# Design review: a nanobody against a Flavobacteriaceae carboxymuconolactone decarboxylase family protein

The target was a carboxymuconolactone decarboxylase family protein from Flavobacteriaceae.

Target sequence: MKLKTIRLIITLFIAANLSVFAQTESEELSPEEYSIARISAATAKGDLETLEDALHEGLDNGLSINKIKEELVHLYAYCGFPRSLMAINTLTEVLEDRKDRGIKDETGEKPTDLKNGDKYEIGKEVLAELSGVENRPKAAYAKTVPIIEVFLKEHLFADIFKRGVLSFKEREIATVAALLTMGDLAPMAKGHMNISMRLGVSQSHYSLCNPD

Starting nanobody, numbered sequentially along the chain: EVQLVESGGGLVEAGGSLRLSCVASGLILDLYLMAWFRQVPGQEREFVSHIIVSNGKTYYADSVKGRFTISRDNAKNAMYLQMNELKPDDTAVYYCAARRRLLGFLSSRGIRFFWGQGTQVTVSS

Folding the sequences together gives this model.
């Protein structure tokens, strides 16, 4: 077999593999997942008009009322109670508007109570599942202010994350969208993007995001 | 006291046009969602159209989409419904309605419409 023939075969093989890679990289967020991200970004920004539109879109795309409620509960841990409470009031108006128009939205699954057990250990298990790291060293902030690390484990990763309704993937999509919108949180945003990719968000989704 | 006064109803032949007006007092229009509903005797009130006054965004029931246009005039504190290509099935009492937009603000009052007295629209065949 001549050297030119071998090079031609290798070139055709590379081109065929690039086509397969292009197909693999074309995976996108589902319509529901996109709506979760959009709702989170508008909530974090405090852009209530955009949030109103995103809530209607999310309901039209098949998000249940209880998934949206759970997302807004989740987001207070990242955006603070003021952003979350204003978003919940906006949801109230959206639901009344849709009811007035005769639209019937899916209620969805109810959240579950946190099971009995050690909340701190439950939160550690959740964080290990999210990050894929069992022996996580304490962060500098946890050495300086130990109680904040207890609140993260017992409340965020246990009380909130174990409520169900939203999958861990859906929660991390919301978290990433919120952190990117608030800005100046690059180390945390990168960490949560890595978690979301472990949970099935494609890397190509993030390479399309505007860094502004 | 909030008051909504409709006008512009009447009798019109099929294919004709009417323009309904709703003049509001006791409210600042920009703070409201303004709506038209209609009712045929013995039936429930039916959503027709609304406008979010602050941003001009509008919504229409499928039955009137493309034929009816809602608008506002903040200077006159008024809302309008332009009804074109009227059909006998559009015959009803038309009600102006207003509700406060909460849009992130906490309120113990909840979300309720204020209602006008209604104006009759009759479309003859």
């Amino acid at each position: 077999m001549k050297l030119k023939t071998i090079r031609l075969i290798i070139t055709l093989f590379i081109a065929a593999n690039l086509s397969v890679f292009a197909q693999t990289e074309s995976e996108e967020l589902s319509p529901e997942e996109y709506s979760i991200a959009r709702i989170s970004a508008a909530t974090a920004k405090g852009d209530l008009e955009t949030l109103e539109d995103a809530l209607h879109e999310g309901l039209d795309n098949g998000l249940s009322i209880n998934k949206i409620k759970e997302e807004l509960v989740h987001l207070y841990a990242y955006c603070g109670f003021p952003r979350s409470l204003m978003a919940i009031n906006t949801l109230t108006e959206v639901l009344e508007d849709r009811k007035d128009r005769g639209i019937k939205d899916e209620t969805g699954e109810k959240p579950t109570d946190l099971k009995n057990g050690d909340k701190y250990e439950i939160g550690k298990e959740v964080l290990a599942e999210l990050s894929g790291v069992e022996n996580r060293p304490k962060a500098a902030y946890a050495k300086t202010v130990p109680i904040i690390e207890v609140f993260l484990k017992e409340h965020l990763f246990a009380d909130i994350f174990k409520r169900g309704v939203l999958s861990f993937k859906e929660r991390e999509i919301a978290t990433v969208a919120a952190l990117l919108t608030m800005g100046d949180l690059a180390p945390m945003a990168k960490g949560h993007m890595n978690i979301s990719m472990r949970l099935g968000v494609s890397q190509s989704h993030y390479s399309l995001c505007n860094p502004d | 006291e909030v008051q909504l006064v409709e006008s512009g109803g009447g009798l019109v032949e099929a294919g004709g046009s009417l323009r309904l007006s709703c003049v509001a007092s006791g409210l600042i229009l920009d703070l409201y969602l303004m709506a038209w509903f209609r009712q045929v005797p013995g039936q429930e009130r039916e959503f027709v159209s609304h406008i979010i006054v602050s941003n001009g965004k509008t919504y229409y029931a499928d039955s009137v989409k493309g034929r009816f246009t809602i608008s506002r005039d903040n200077a006159k504190n008024a809302m309008y419904l332009q009804m074109n290509e009227l059909k006998p099935d559009d015959t009803a009492v038309y009600y102006c309605a207003a509700r406060r937009r909460l849009l992130g603000f906490l309120s113990s009052r909840g979300i309720r419409f204020f209602w006008g007295q209604g104006t009759q629209v009759t479309v003859s065949s």

All structures and binding effects described here were predicted by computation, and none was measured.

## Step 1: N55G+R101I

In the binder, CDR2 residue N55 grazed target E49, while CDR3 residue R101 formed salt bridges with target E52 and E93. The variant was predicted to bind much more weakly and was dropped. It had no reliable pose, plausibly because isoleucine cannot pair with the two glutamates.

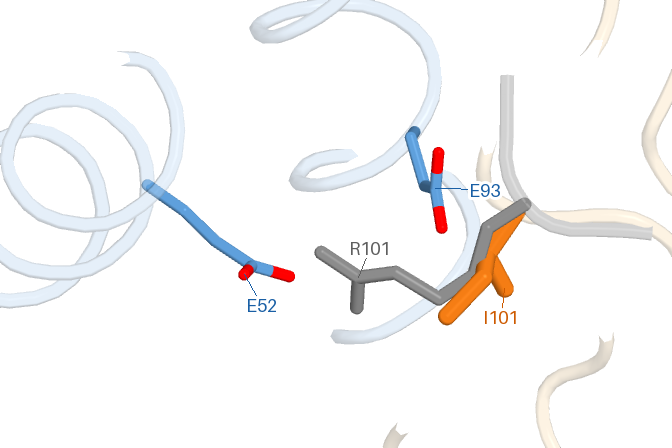
R101I overlaid on the parent pose near target E52 and E93, with the old side chain gray, the new one orange and target residues blue. The close-ups each come from a single predicted structure, whose polar contacts are dashed; the text follows the consensus of the predictions, so the two can differ.

## Step 2: I52M+Y59F+L106F

Binder Y59 rested against target R101, and binder I52 and L106 lightly touched target E52 and N89, respectively. The predicted effect was strongly negative, so the parent sequence stayed. No dependable pose emerged, and the old contacts do not explain so large a loss from conservative mutations.

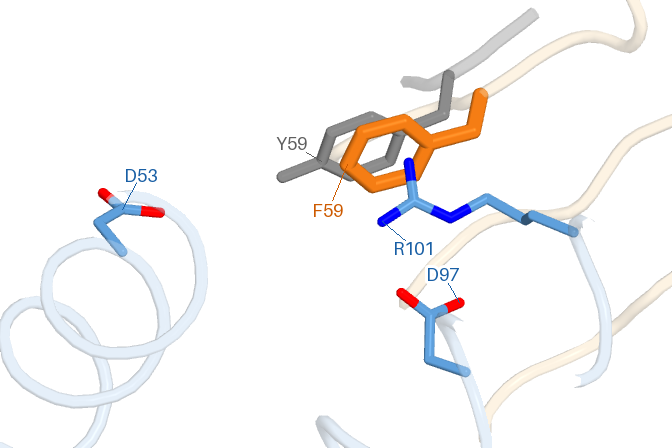
Y59F with target D53, D97 and R101.

## Step 3: N55H+G104L

Binder N55 lay just within reach of target E49, and the backbone of G104 hydrogen-bonded to target N89 and T90. Predicted binding was weaker, and the pair was discarded. H55 settled against target E49 and binder H50 against D97, but L104 held no stable contact and binder L103 left target L48. Leucine probably disturbed a loop shape that glycine allowed.

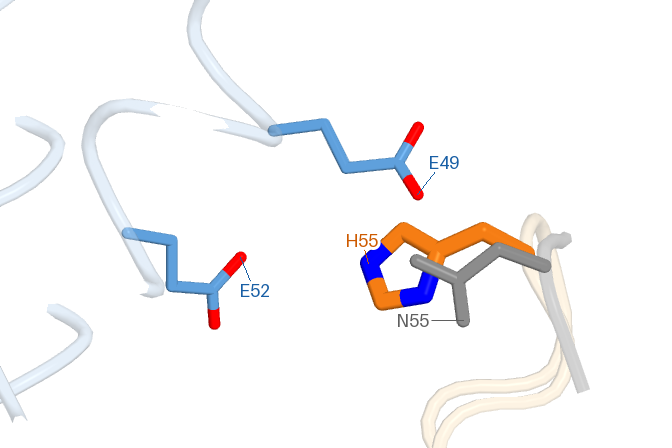
N55H with target E49 and E52.

## Step 4: S54K+L102H+L106Y

Binder S54 and L106 brushed target E49 and N89, respectively, while L102 made a backbone hydrogen bond to target E93. The variant was predicted to bind more weakly and was set aside. H102 kept that bond and leaned on E93, but K54 and Y106 found no lasting partner. Binder L103 again lost target L48, although contacts gained elsewhere left the cause unclear.

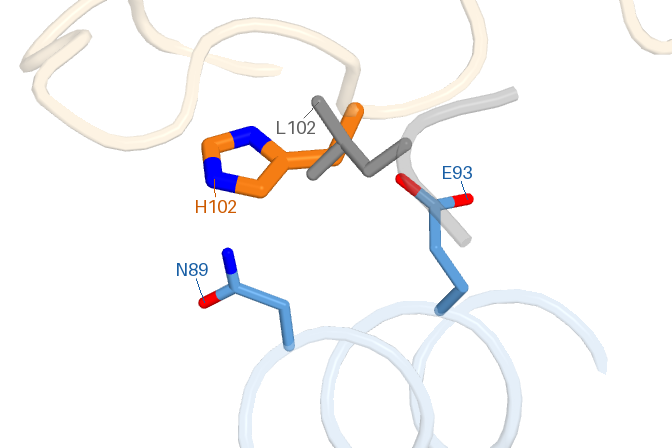
L102H with target N89 and E93.

## Step 5: R101N+F113A

Binder R101 paired with target E52 and E93, and F113 lay against target D100. The predicted effect was strongly negative, and neither mutation was kept. The complex could not be modelled with confidence, perhaps because a positive charge and an aromatic surface were removed together.

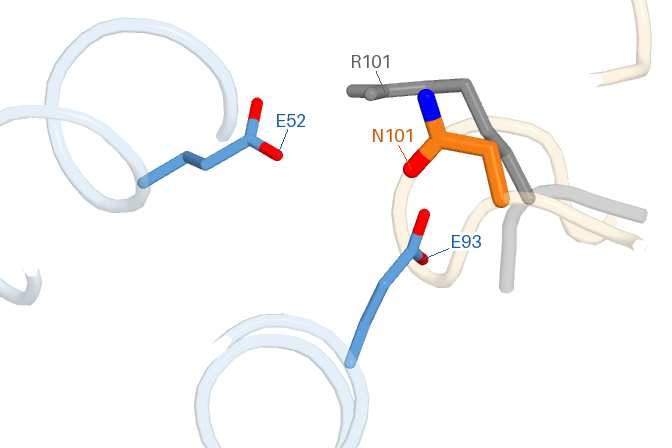
R101N overlaid on the parent pose, with target E52 and E93.

## Step 6: R101N+L102T+L103F

Binder R101 bridged target E52 and E93, and the backbones of L102 and L103 bonded to E93. L103 also nestled against target L48, E52 and T90. Much weaker binding was predicted, leaving the parent sequence in place. No pose was reliable, and the lost arginine was again a likely contributor.

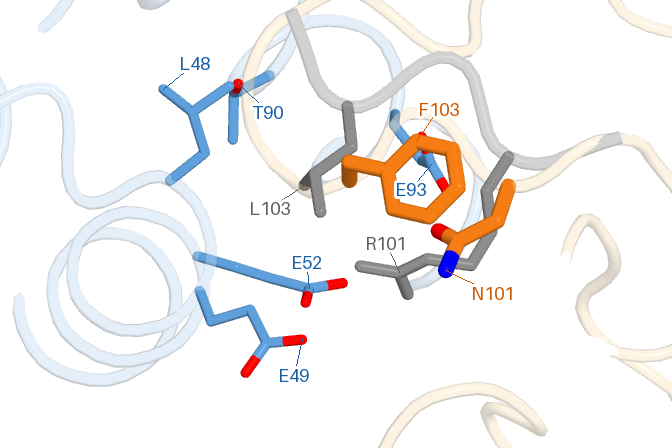
L103F and R101N overlaid on the parent pose, with target L48, E52, T90 and E93.

## Step 7: I52K+R101D

Binder I52 skimmed target E52, and binder R101 paired with E52 and E93. This variant was predicted to bind far more weakly and was dropped. It gave no trustworthy pose. Aspartate would be expected to repel the glutamates, which could have masked any benefit from the lysine.

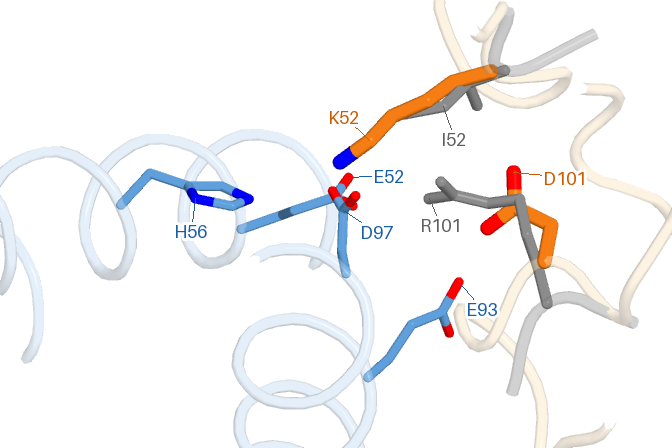
I52K and R101D overlaid on the parent pose, with target E52, H56, E93 and D97.

## Step 8: Y59H+G104A+F113V

Binder Y59 contacted target R101, G104 bonded through its backbone to target N89 and T90, and F113 covered target D100. The predicted effect was strongly negative, and the set was rejected. Without a dependable pose, crowding at binder position 104 and reduced contact from the two smaller side chains both remained possible causes.

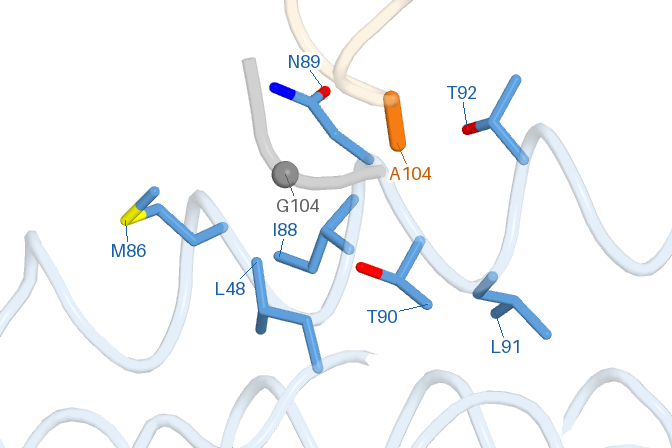
G104A overlaid on the parent pose, with target residues including L48, M86, N89 and T90.

## Step 9: N55G+G104L+I111D

Binder N55 grazed target E49, G104 hydrogen-bonded to target N89 and T90, and I111 sat against target E93 and E96. Predicted binding fell sharply, so the parent sequence stood. Unlike the G104L variant of step 3, this one had no reliable pose. An aspartate beside two target glutamates may have added repulsion, though N55G could also have contributed.

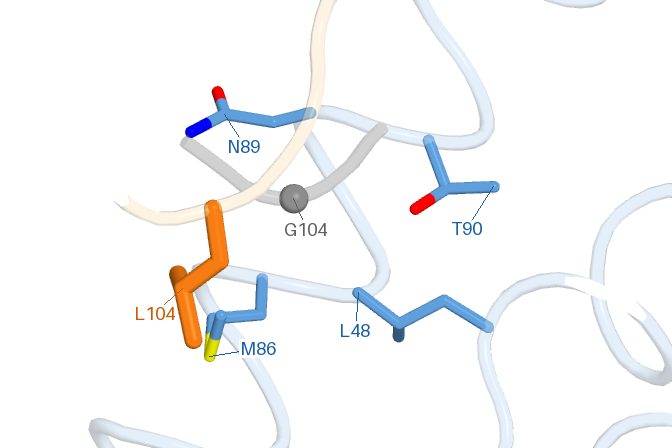
G104L overlaid on the parent pose, with target L48, M86, N89 and T90.

## Step 10: L103W+I111V

Binder L103 touched target L48, E52 and T90 and made a backbone bond to E93, while I111 met target E93 and E96. The pair was predicted to bind more weakly and was not retained. W103 kept only L48 and T90, and V111 only E96. Both positions thus let go of target E93, a plausible reason for the decline.

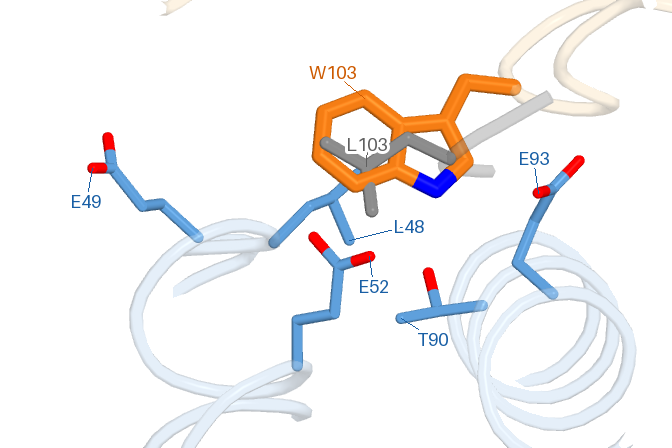
L103W with target L48, E49, E52, T90 and E93.

## Step 11: K57N+G104P+F113V

Binder K57 formed a salt bridge with target D53, G104 bonded to target N89 and T90, and F113 rested on target D100. A large negative effect was predicted, and all three mutations were dropped. No convincing pose formed. Proline restricts the backbone and lacks an amide hydrogen, which may have compounded the loss of the lysine's charge.

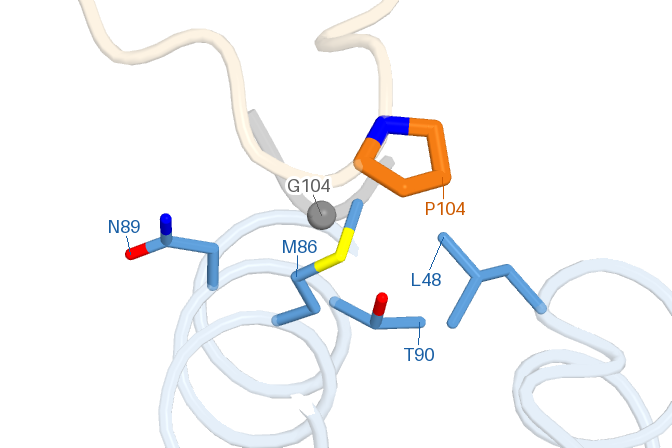
G104P overlaid on the parent pose, with target L48, M86, N89 and T90.

## Step 12: H50R+G104H

Binder H50, in CDR2, made marginal contact with target D97 and R101, while the G104 backbone held target N89 and T90. The variant was predicted to bind much more weakly and was discarded. Its placement was uncertain; histidine may have been too bulky for the glycine site, though the arginine's effect could not be separated.

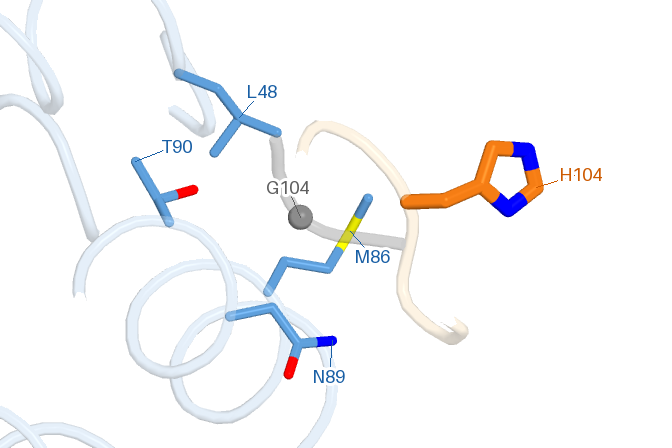
G104H overlaid on the parent pose, with target L48, M86, N89 and T90.

## Step 13: I111L+F113Y

Binder I111 lay against target E93 and E96, and F113 against target D100. Predicted binding was essentially unchanged, and the parent sequence was kept. Both new residues preserved those contacts, and Y113 added a hydrogen bond to D100. These positions appeared to tolerate similar side chains.

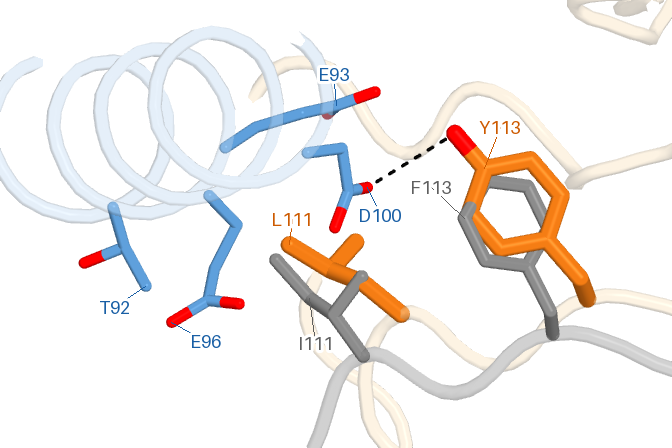
I111L and F113Y with target T92, E93, E96 and D100.

## Step 14: L103R+L106G

Binder L103 contacted target L48, E52 and T90 and bonded through its backbone to E93, whereas L106 only brushed target N89. The predicted effect was positive, and the variant became the parent sequence.

R103 made only glancing contact with target L48, M86 and E93, as G106 did with N89. Binder R99 shifted a salt bridge from target E93 to D97, and binder L102 gained contact with E93. These contacts do not readily explain the gain. Extra positive charge near an acidic surface, or a more flexible loop, may have helped.

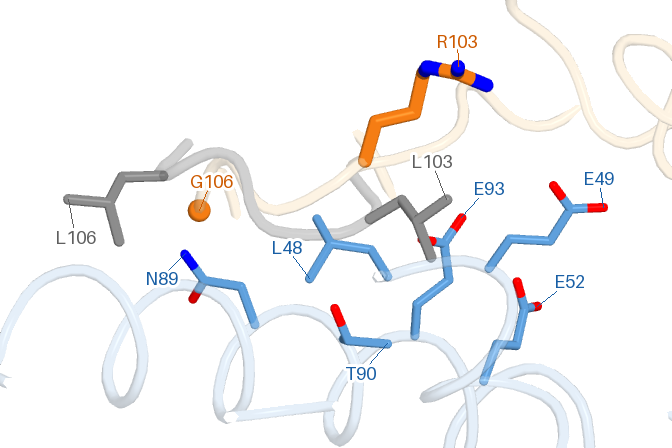
L103R and L106G with target L48, E52, N89, T90 and E93.

## Step 15: I52K+L102Q+F113H

Binder I52 scarcely reached target E52, L102 lay against target T92 and E93 with a backbone bond to the latter, and F113 touched target D100. The variant was predicted to bind more tightly, and all three mutations were carried forward.

K52 formed salt bridges with target E52, E93 and D97, Q102 preserved the backbone bond, and H113 hydrogen-bonded to D100. Binder F37 and R103 gained contact with target D100 and L48, respectively, while binder N55 lost its packing against E49. The lysine's fit among three carboxylates was a likely contributor, though it was never tested alone. In step 7 it had been accompanied by the charge reversal R101D.

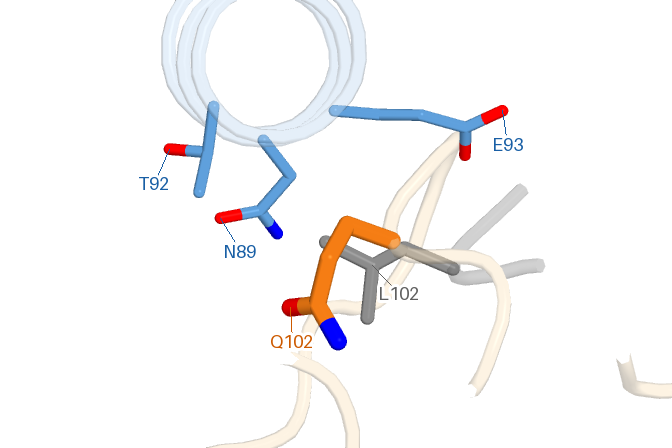
L102Q with target N89, T92 and E93.

## Step 16: L33I+S107T

Binder L33, in CDR1, lightly touched target D97, and S107, in CDR3, had no stable partner. Tighter binding was predicted, making this the new parent sequence.

I33 pressed against target E93, while T107 still made no lasting contact. Binder K57 gained a salt bridge to target E52, Q102 reached target N89 and F105 met target L85, although binder R101 lost its packing against E93. The β-branched replacements may have subtly repositioned the loops.

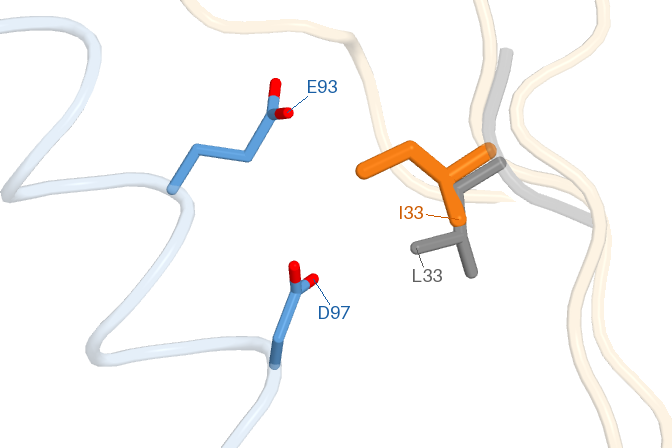
L33I with target E93 and D97.

## Step 17: K52T+R99I

Binder K52 paired with target E52, E93 and D97, while R99 bridged target D97 and D100 and lay against E96. The predicted effect was strongly negative, and the parent sequence stayed. No reliable pose remained, probably because two charges facing the acidic patch were removed at once.

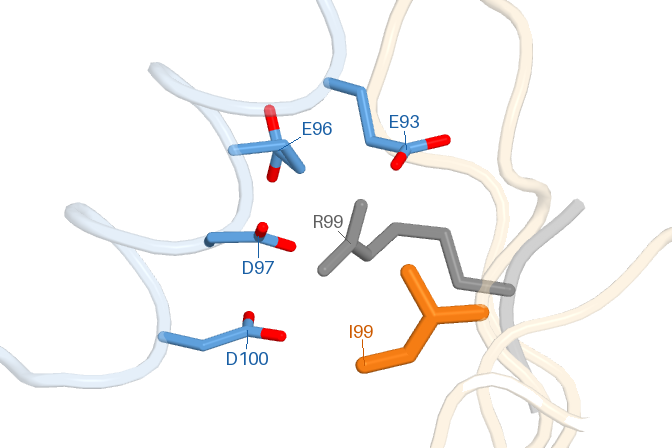
R99I overlaid on the parent pose, with target E93, E96, D97 and D100.

## Step 18: H50Y+K52Y+R101Y

Binder H50 rested on target D97, K52 bridged target E52, E93 and D97, and binder R101 paired with E93. The variant was predicted to bind much more weakly and was not kept.

The tyrosines at positions 50, 52 and 101 hydrogen-bonded to target D100, D97 and E52, respectively, and binder R99 and R103 found new salt bridges. However, the bridges from both replaced basic residues disappeared, as did those from binder K57 to target E52 and from R99 to target D97. Neutral hydrogen bonds apparently could not substitute for charge.

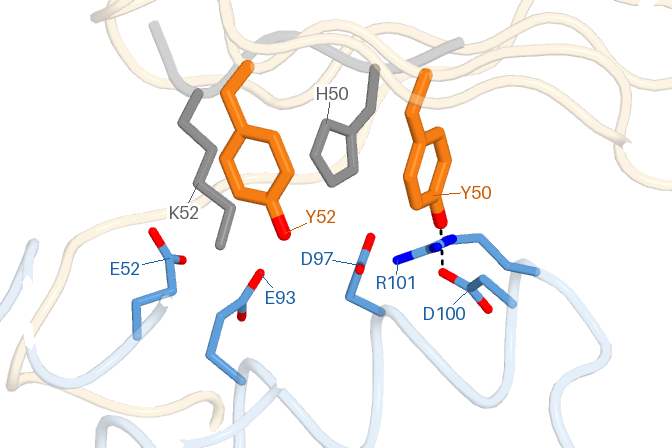
K52Y and H50Y with target E52, E93, D97, D100 and R101.

## The best design and what the predictions favor

The best design came from step 16. It carried L33I+I52K+L102Q+L103R+L106G+S107T+F113H and was predicted to bind much more tightly than the starting nanobody, with a confidently modelled interface.

Final sequence: EVQLVESGGGLVEAGGSLRLSCVASGLILDLYIMAWFRQVPGQEREFVSHIKVSNGKTYYADSVKGRFTISRDNAKNAMYLQMNELKPDDTAVYYCAARRRQRGFGTSRGIRHFWGQGTQVTVSS

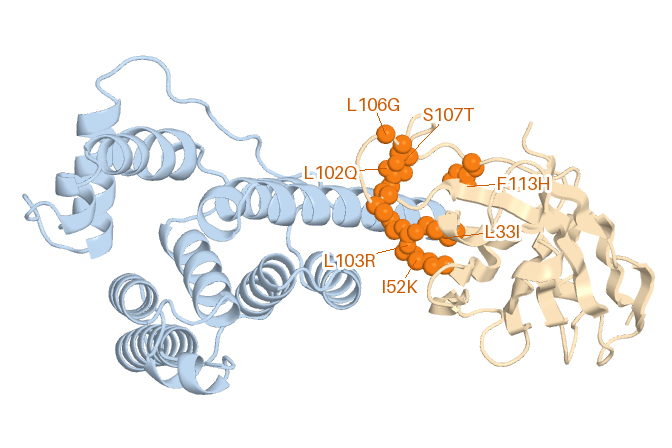
The final complex, with the target pale blue, the binder pale orange and side chains that differ from the start as orange spheres.

The predictions favored positive charge facing the acidic helical surface formed by target E52, D53, E93, E96, D97 and D100. Binder K52, K57, R99 and R101 supplied the salt bridges. Around them, polar binder residues made hydrogen bonds: N55 to target E49, the Q102 backbone to E93, and H113 to D100. Aliphatic I33 and I111 and aromatic F37, F47, H50, Y59 and F105 provided the binder's packing.

In CDR3, the predictions favored glycine at 104, accepted arginine at 103 alongside glycine at 106, and tolerated phenylalanine, tyrosine or histidine at 113. Because mutations always came in groups, these individual preferences are inferences. The changes to avoid, on that evidence, were removing positive charge at binder positions 52, 57, 99 or 101, placing an acid at 101 or 111, using a large aromatic at 103, shrinking 113 to a small aliphatic residue, and replacing G104.